# Fitting an antibody to the aromatic rings and arginines of a DUF86 protein

How can one binder suit both oily rings and charged side chains? This site on a DUF86 domain-containing protein from Enterococcus set tryptophan and phenylalanines beside several arginines. An antibody had to cover the nonpolar surface without leaving the neighboring charges stranded, away from water and from polar partners.

All structures and binding effects described here came from computation, and none was measured in an experiment.

The target sequence: MNSDKTNQTLREIVACCQNIQQLIEYFGDNPTIFVQTNEYICAVIGQCMFLRDLVRFSLPYQWKQDHQEVVWIRVVRICNMCAHPYKNRLNLFRLWFFIKCDIPVLVAFCQKFLAQKK

The starting antibody Fv: VH: QVQLKESGPGLVAPSQSLSITCTVSGFSLTDYGVHWVRQPPGKGLEWLGVISFDGLKSYNSALMSRLSINRDNSKSQVFLKLNSLQTDDTAIYYCARMGISIRKEGSYWGQGTLVTVSA VL: DIQMTQSPASLSASVGETVTITCRASENIDGELAWYQHKQGKSPQLLVYNADILDEGVPSRFSGSGSGTQFSLKINSLQPEDFGSYYCQHDINFPSTFGGGTKLEIK

Here is the predicted structure of the unmutated complex.
């Protein structure tokens, strides 16, 4: 297991999630504002695509298998919805739940692991 | 432990209104939405509606003119109201937390409460 | 609204057999589909979510598959406790809908 690569990826995941949290502060913690504000939606989509790639490609497979408290494939699938917004209806309610409820869970999990390893 | 429990009137007359209370424990209504589902006798499951974690509501299109869902977060209660009852509204009514989280979480259902609409 | 068409409506099978239940969505739901088992006198029990992810504690003889508009639940080596009704449900958006159900009877 490569602890240094894993730790760097976890820090990048945390940073991506914190950028999403900053978007919520900047635009407003209100789902009505979110679904009506294209700049807000687009910024979240961009961060979700980065997050998808970090989890899918950069976070080591074995590490994900050892830490299944997070359903990692579901993180990837939710974020992948953002890669195809014109092909299908973008589920803004699912995305709002993700950034409001799941992003803090992901941050707390990654930070807890980083603290325990160092 | 996550638990949900329905409390309803049992027997109700046609044309009246049905009110059912779902009392939840082990989680906050501001973190998870609650769904309502019913099963009429001899029939399948029918989704009725949801109140999401953020308070947004959505209803079964066939019932939306008669149906409302509300909550009291401080009491951990979700309320279902169905107006203008007909006999085919007889069913077992469930409240449920259906998982959409990235955590390993199941869905949690109340035990259900039978409501009979009869003259 | 998205309609979920489930087949067959009823099915009889012997212990040890493999059965497949299908579900068709009226429009693309990607992989946002769940399978429930509902035994009389009990609350519905989640088996599969996101089309192919088993809920915790569900026996590995259950498996889900599919994407887009066509989905299947497969039960290998059927056991006596598997009798009951099975429902698919989409959760891509609201309103959500259930399929019509499949009653599985053990011979």
């Amino acid at each position: 297991m490569n602890s240094d690569k894993t730790n760097q990826t976890l820090r990048e995941i945390v940073a991506c999630c914190q950028n999403i949290q900053q978007l919520i502060e900047y635009f407003g913690d209100n789902p009505t504002i979110f679904v009506q504000t294209n700049e807000y939606i687009c910024a979240v989509i961009g961060q979700c695509m980065f997050l998808r790639d970090l989890v899918r490609f950069s976070l080591p497979y074995q590490w994900k298998q050892d830490h299944q408290e997070v359903v990692w494939i579901r993180v990837v699938r939710i974020c992948n919805m953002c890669a195809h917004p014109y092909k299908n209806r973008l589920n803004l309610f699912r995305l709002w739940f993700f950034i409001k409820c799941d992003i803090p869970v992901l941050v707390a999990f990654c930070q807890k692991f980083l603290a325990q390893k160092k | 432990q996550v638990q949900l429990k329905e409390s309803g009137p049992g027997l109700v007359a046609p044309s009246q209104s049905l009110s059912i209370t779902c009392t939840v424990s082990g989680f906050s209504l501001t973190d998870y939405g609650v769904h309502w589902v019913r099963q009429p006798p001899g029939k399948g499951l029918e989704w009725l509606g949801v109140i999401s974690f953020d308070g947004l509501k959505s209803y079964n299109s066939a019932l939306m003119s008669r149906l409302s869902i509300n909550r009291d977060n401080s009491k951990s209660q979700v309320f279902l109201k169905l107006n203008s009852l007909q006999t085919d509204d007889t069913a077992i009514y469930y409240c449920a937390r259906m998982g959409i989280s990235i955590r390993k979480e199941g869905s949690y259902w109340g035990q259900g409460t039978l409501v009979t609409v009869s003259a | 609204d998205i309609q979920m068409t489930q087949s067959p409506a009823s099915l009889s099978a012997s212990v040890g057999e493999t059965v497949t239940i299908t579900c068709r969505a009226s429009e693309n739901i990607d992989g946002e589909l769940a399978w429930y088992q509902h035994k009389q006198g009990k609350s519905p029990q989640l088996l599969v979510y996101n089309a192919d992810i088993l809920d915790e504690g569900v026996p590995s003889r259950f498996s889900g598959s599919g994407s887009g508009t066509q989905f299947s639940l497969k039960i290998n080596s059927l056991q006596p406790e598997d009798f009951g009704s099975y429902y698919c449900q989409h959760d891509i958006n609201f309103p959500s809908t259930f399929g019509g159900g499949t009653k599985l009877e053990i011979k």

Antibody residues carry H: for the heavy chain or L: for the light chain, while target residues have no prefix. Numbering runs sequentially along each chain. Each mutant was built on, and compared with, the working design, meaning the best one so far.

## CDR-H2 and the aromatic patch

The first substitution, H:L56->A, shortened a leucine that rested on F93. Predicted binding was about the same, and the starting antibody remained the working design. Alanine made no lasting contact with the target, which suggested that the leucine contributed little.

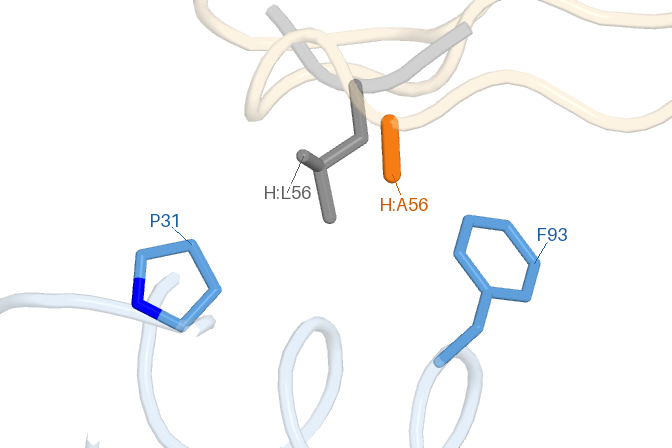
H:L56->A is shown with the old side chain in gray, the new one in orange, and target residues P31 and F93 in blue. In every panel, a dashed line is a polar contact in that particular model; the text goes by what most predictions agree on, which may be fewer bonds.

H:F53->Y added a hydroxyl to a ring lying against W96, F97 and C101. This was predicted to diminish binding. Tyrosine kept the F97 and C101 contacts and hydrogen-bonded to W96, but the new bond may not have repaid the cost of putting a polar group in oily surroundings.

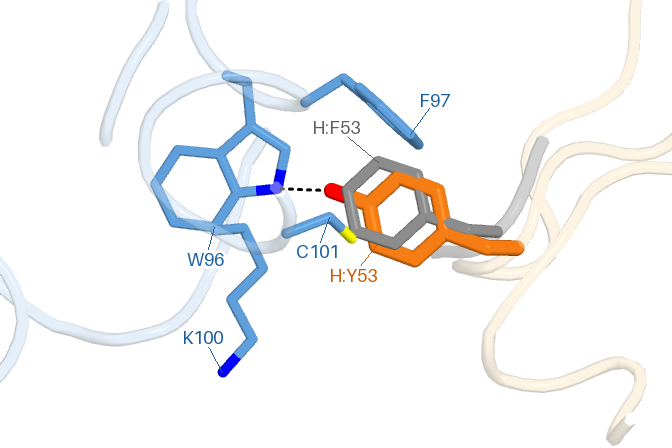
H:F53->Y is shown beside W96, F97, K100 and C101.

## The light chain's polar contacts

L:D30->S + L:D91->A removed two acids. L:D30 had hydrogen-bonded to N88, while L:D91 held R94 through a salt bridge and a backbone hydrogen bond. The mutant scored far below the working design and could not be placed reliably on the target. Losing negative charge beside an arginine-rich surface was a plausible cause, though neither substitution was tested alone.

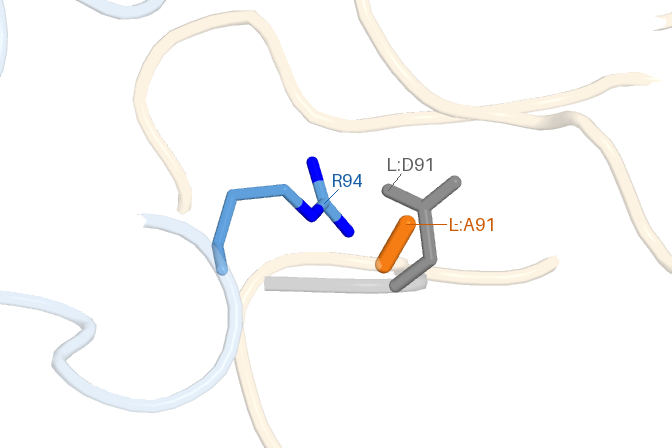
L:D91->A appears near R94, with the mutant laid onto the earlier design's pose.

## The heavy-chain loops against the helices

H:D54->E + H:I102->V lengthened an acid touching P31 and trimmed a CDR-H3 residue nestled among V75, F98, D102 and L106. Predicted binding hardly moved, and the pair was not kept. Glutamate still touched P31 and added a hydrogen bond to W96. Valine lost L106 but preserved the backbone hydrogen bonds to V71 and D102, so both changes looked conservative.

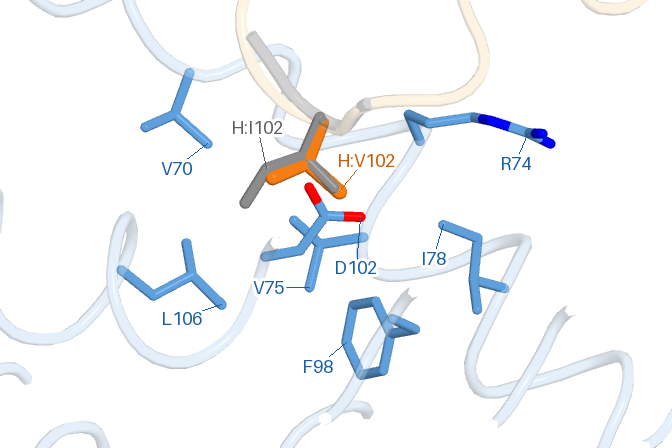
H:I102->V is shown among target residues including V75, F98, D102 and L106.

H:F53->G deleted the side chain that covered W96, F97 and C101. It was predicted to destabilize the complex. Glycine had no steady contact, and the interface shifted: H:L56 reached W96, while L:D52 lost its salt bridge to R77. The rearrangement apparently could not replace the missing nonpolar bulk.

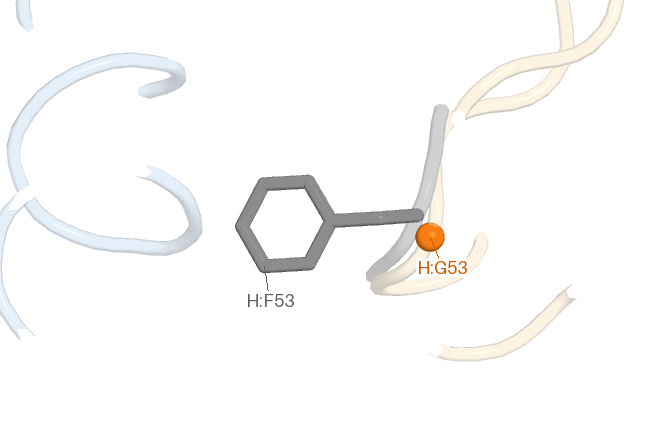
H:F53->G is shown with the old binder laid onto the new pose and no target residue near enough to draw.

H:I102->L + L:N93->E changed the branching of the residue seated against V75, F98, D102 and L106, and put a charge where asparagine had grazed R89 and N91. Predicted binding was far weaker, with no dependable pose. Leucine might have fitted the pocket poorly, or glutamate might have disturbed CDR-L3, but the pair could not separate these ideas.

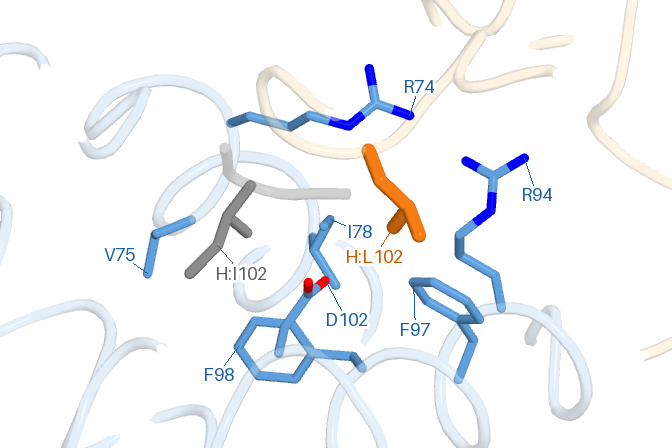
H:I102->L is laid onto the earlier design's pose near V75, I78, F97, F98 and D102.

H:G99->P replaced a CDR-H3 glycine that only brushed R74. The substitution was predicted to boost binding, and this mutant became the working design. Proline itself scarcely met R74, but that arginine gained hydrogen bonds with L:N50 and, through backbone, with H:S101. Because proline restricts backbone rotation, it may have held the loop in a shape that suited its neighbors.

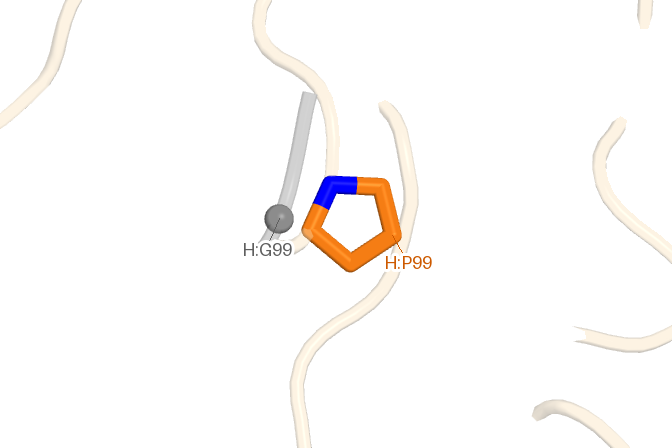
H:G99->P is shown with no target residue close enough to draw.

With H:P99 in place, H:I100->P + L:E32->D altered the adjacent residue and shortened a light-chain acid. H:I100 had touched F97 and made a backbone hydrogen bond to R74, while L:E32 formed a salt bridge with R94. The pair was predicted to impair binding severely. Proline kept F97 but lost the hydrogen bond, and aspartate paired with R74 instead. Proline's rigid backbone, which lacks an amide hydrogen, could have been responsible, as could the redirected salt bridge.

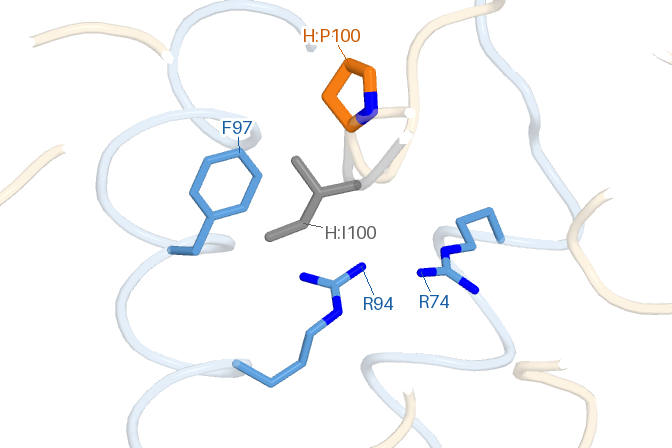
H:I100->P is shown with R74, R94 and F97.

## The aromatic patch and its rim

H:D54->V put a nonpolar side chain where aspartate lay against P31 and W96. It scored below the working design. Valine touched P31 and F93 but no longer W96, suggesting that this rim position preferred a polar or acidic group to extra hydrocarbon.

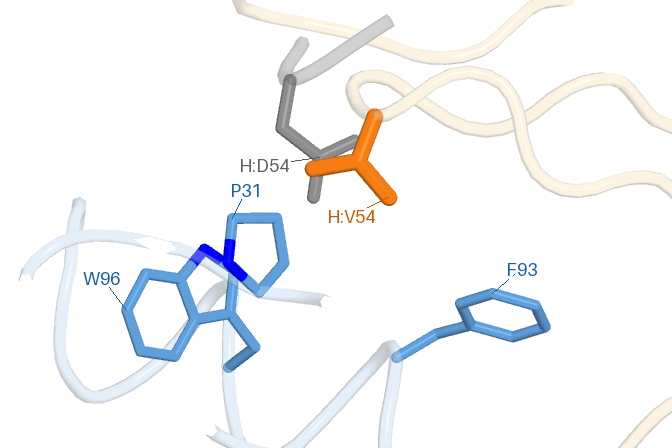
H:D54->V is shown beside P31, F93 and W96.

H:F53->V + H:K104->F removed one ring and introduced another. In the working design, H:F53 contacted W96, F97, K100 and C101, while H:K104 touched V71 and hydrogen-bonded to Q68. Predicted binding was weaker. Valine retained only F97 and C101, and phenylalanine only V71. Valine's short reach or the lost Q68 bond might each have contributed.

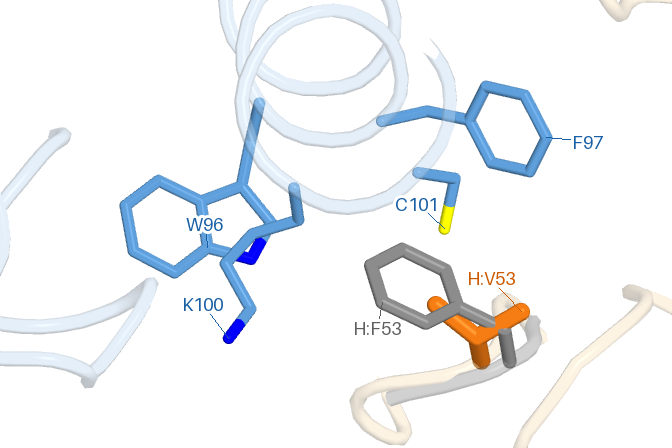
H:F53->V is shown facing W96, F97, K100 and C101.

H:F53->K exchanged the ring on those same four residues for a flexible, positively charged chain. It was predicted to destabilize the complex greatly. Lysine still reached F97 and C101, so the likely problem was its charge, placed on a nonpolar patch and near K100. The backbone hydrogen bond between H:I100 and R74 also disappeared.

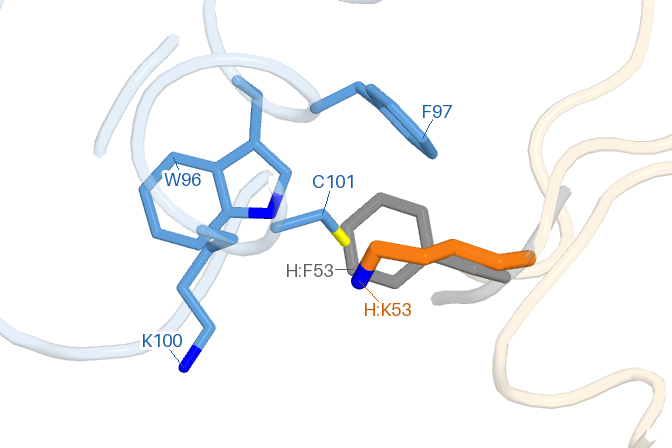
H:F53->K is shown against W96, F97, K100 and C101.

## The tip of CDR-H3

H:I102->V, now on its own, took one carbon from the side chain contacting V75, F98, D102 and L106. The mutant scored about level with the working design, which kept its isoleucine. Valine again gave up L106 while holding the backbone bonds to V71 and D102, so reaching L106 seemed dispensable.

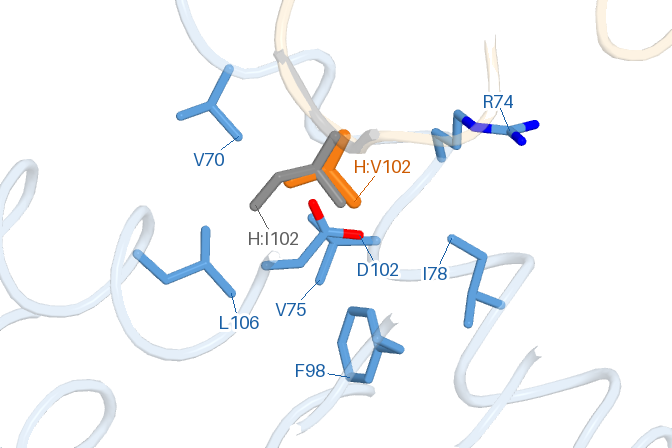
H:I102->V is shown with neighbors including V75, F98, D102 and L106.

H:S101->V + L:N93->I made two polar residues hydrophobic. The serine had touched F97, hydrogen-bonded to D102 and made a backbone bond to R74, whereas the asparagine merely skirted R89 and N91. Together they were predicted to diminish binding. Valine kept F97 but neither hydrogen bond, and isoleucine only grazed N91. The lost bonds made the serine substitution the likelier cause, although it was not isolated.

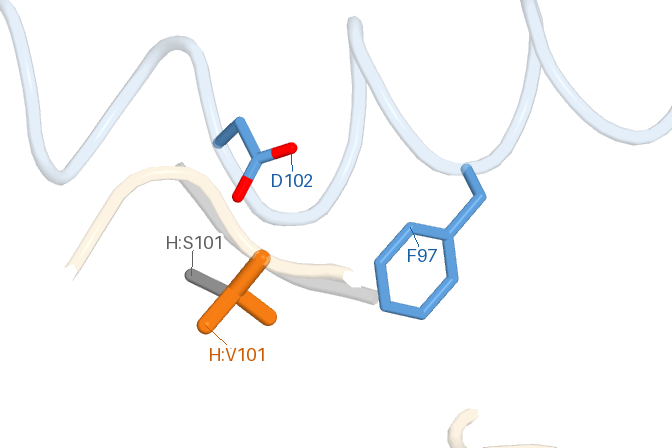
H:S101->V is shown next to F97 and D102.

## CDR-H2 and CDR-L1 on the flanks

H:D54->K + L:N28->Y reversed the charge beside P31 and W96 and enlarged a residue that by then had no persistent target contact. The mutant scored far below the working design and gave no trustworthy pose. Repulsion between the new lysine and K100 was conceivable, but there were no reliable contacts to explain the result.

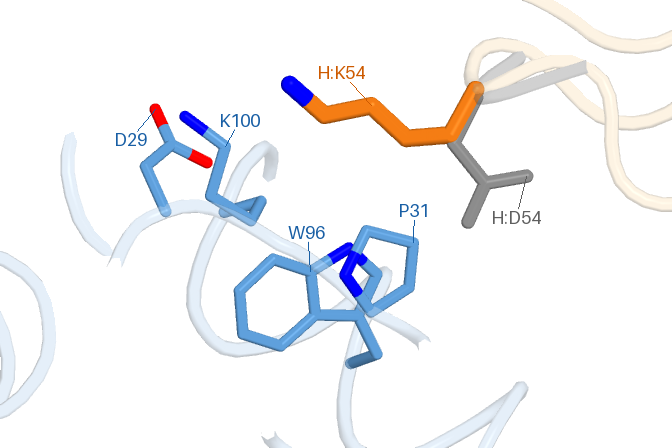
H:D54->K is laid onto the earlier design's pose near D29, P31, W96 and K100.

H:F53->L + L:E32->L replaced both the ring on W96, F97, K100 and C101 and the acid paired with R94. The pair was predicted to improve binding and was carried forward. H:L53 kept F97 and C101, while L:L32 lay against R74 and R77. Backbone hydrogen bonds appeared between H:I100 and R94 and between L:D30 and R77, although H:S101 lost its bond to D102. Arginine has a hydrocarbon stem beneath its charged tip, which may have suited L:L32, and H:L53 perhaps supplied enough nonpolar bulk without a ring. Neither substitution could be credited alone.

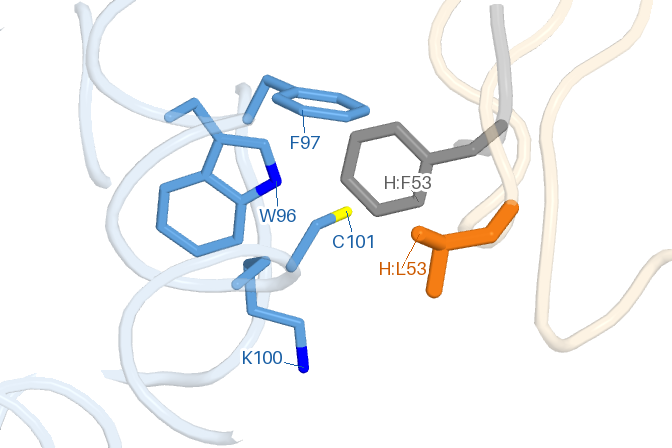
H:F53->L is shown alongside W96, F97, K100 and C101.

## The whole interface

The best design carried H:F53->L + H:G99->P + L:E32->L, and its predicted binding was far stronger than that of the starting antibody.

Its sequence: VH: QVQLKESGPGLVAPSQSLSITCTVSGFSLTDYGVHWVRQPPGKGLEWLGVISLDGLKSYNSALMSRLSINRDNSKSQVFLKLNSLQTDDTAIYYCARMPISIRKEGSYWGQGTLVTVSA VL: DIQMTQSPASLSASVGETVTITCRASENIDGLLAWYQHKQGKSPQLLVYNADILDEGVPSRFSGSGSGTQFSLKINSLQPEDFGSYYCQHDINFPSTFGGGTKLEIK

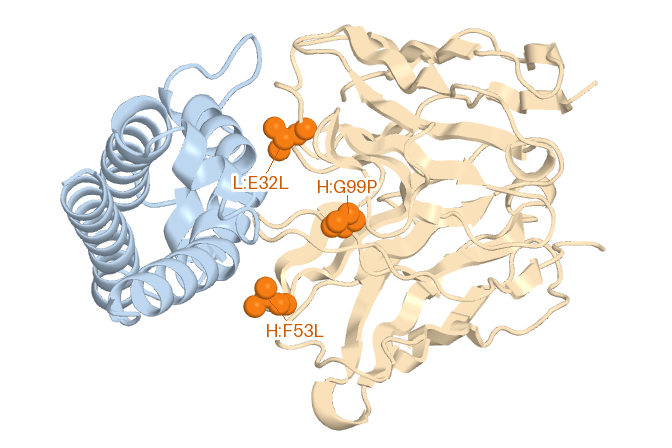
The final complex is shown with the target in pale blue, the binder in pale orange, and side chains that differ from the start as orange spheres.

In the confidently modelled complex, CDR-H3 carried the center of the interface. H:I102 sat among V75, F98, V105 and L106, and the loop made backbone hydrogen bonds with E69, V71, R74, R94 and D102. The predictions favored proline at H:99 and either isoleucine or valine at H:102, with H:I100 and H:S101 retained against F97.

On the aromatic patch, they favored a sizable nonpolar side chain at H:53 to cover F97 and C101, and an acid at H:54 beside W96, despite the like charge of nearby D29. H:56 tolerated alanine in the starting design. In the light chain, the favored arrangement met the arginines with mixed chemistry: L:L32 lay on R74 and R77, L:N50 hydrogen-bonded to both, L:D91 now formed a salt bridge with R74, and L:F94 covered F93 and R94.

The predictions argued against glycine, tyrosine and especially lysine at H:53, and against valine at H:54. Evidence from paired substitutions was less direct, but it also discouraged proline at H:100, valine at H:101, leucine at H:102, lysine at H:54, and removing the acids at L:30 and L:91 together.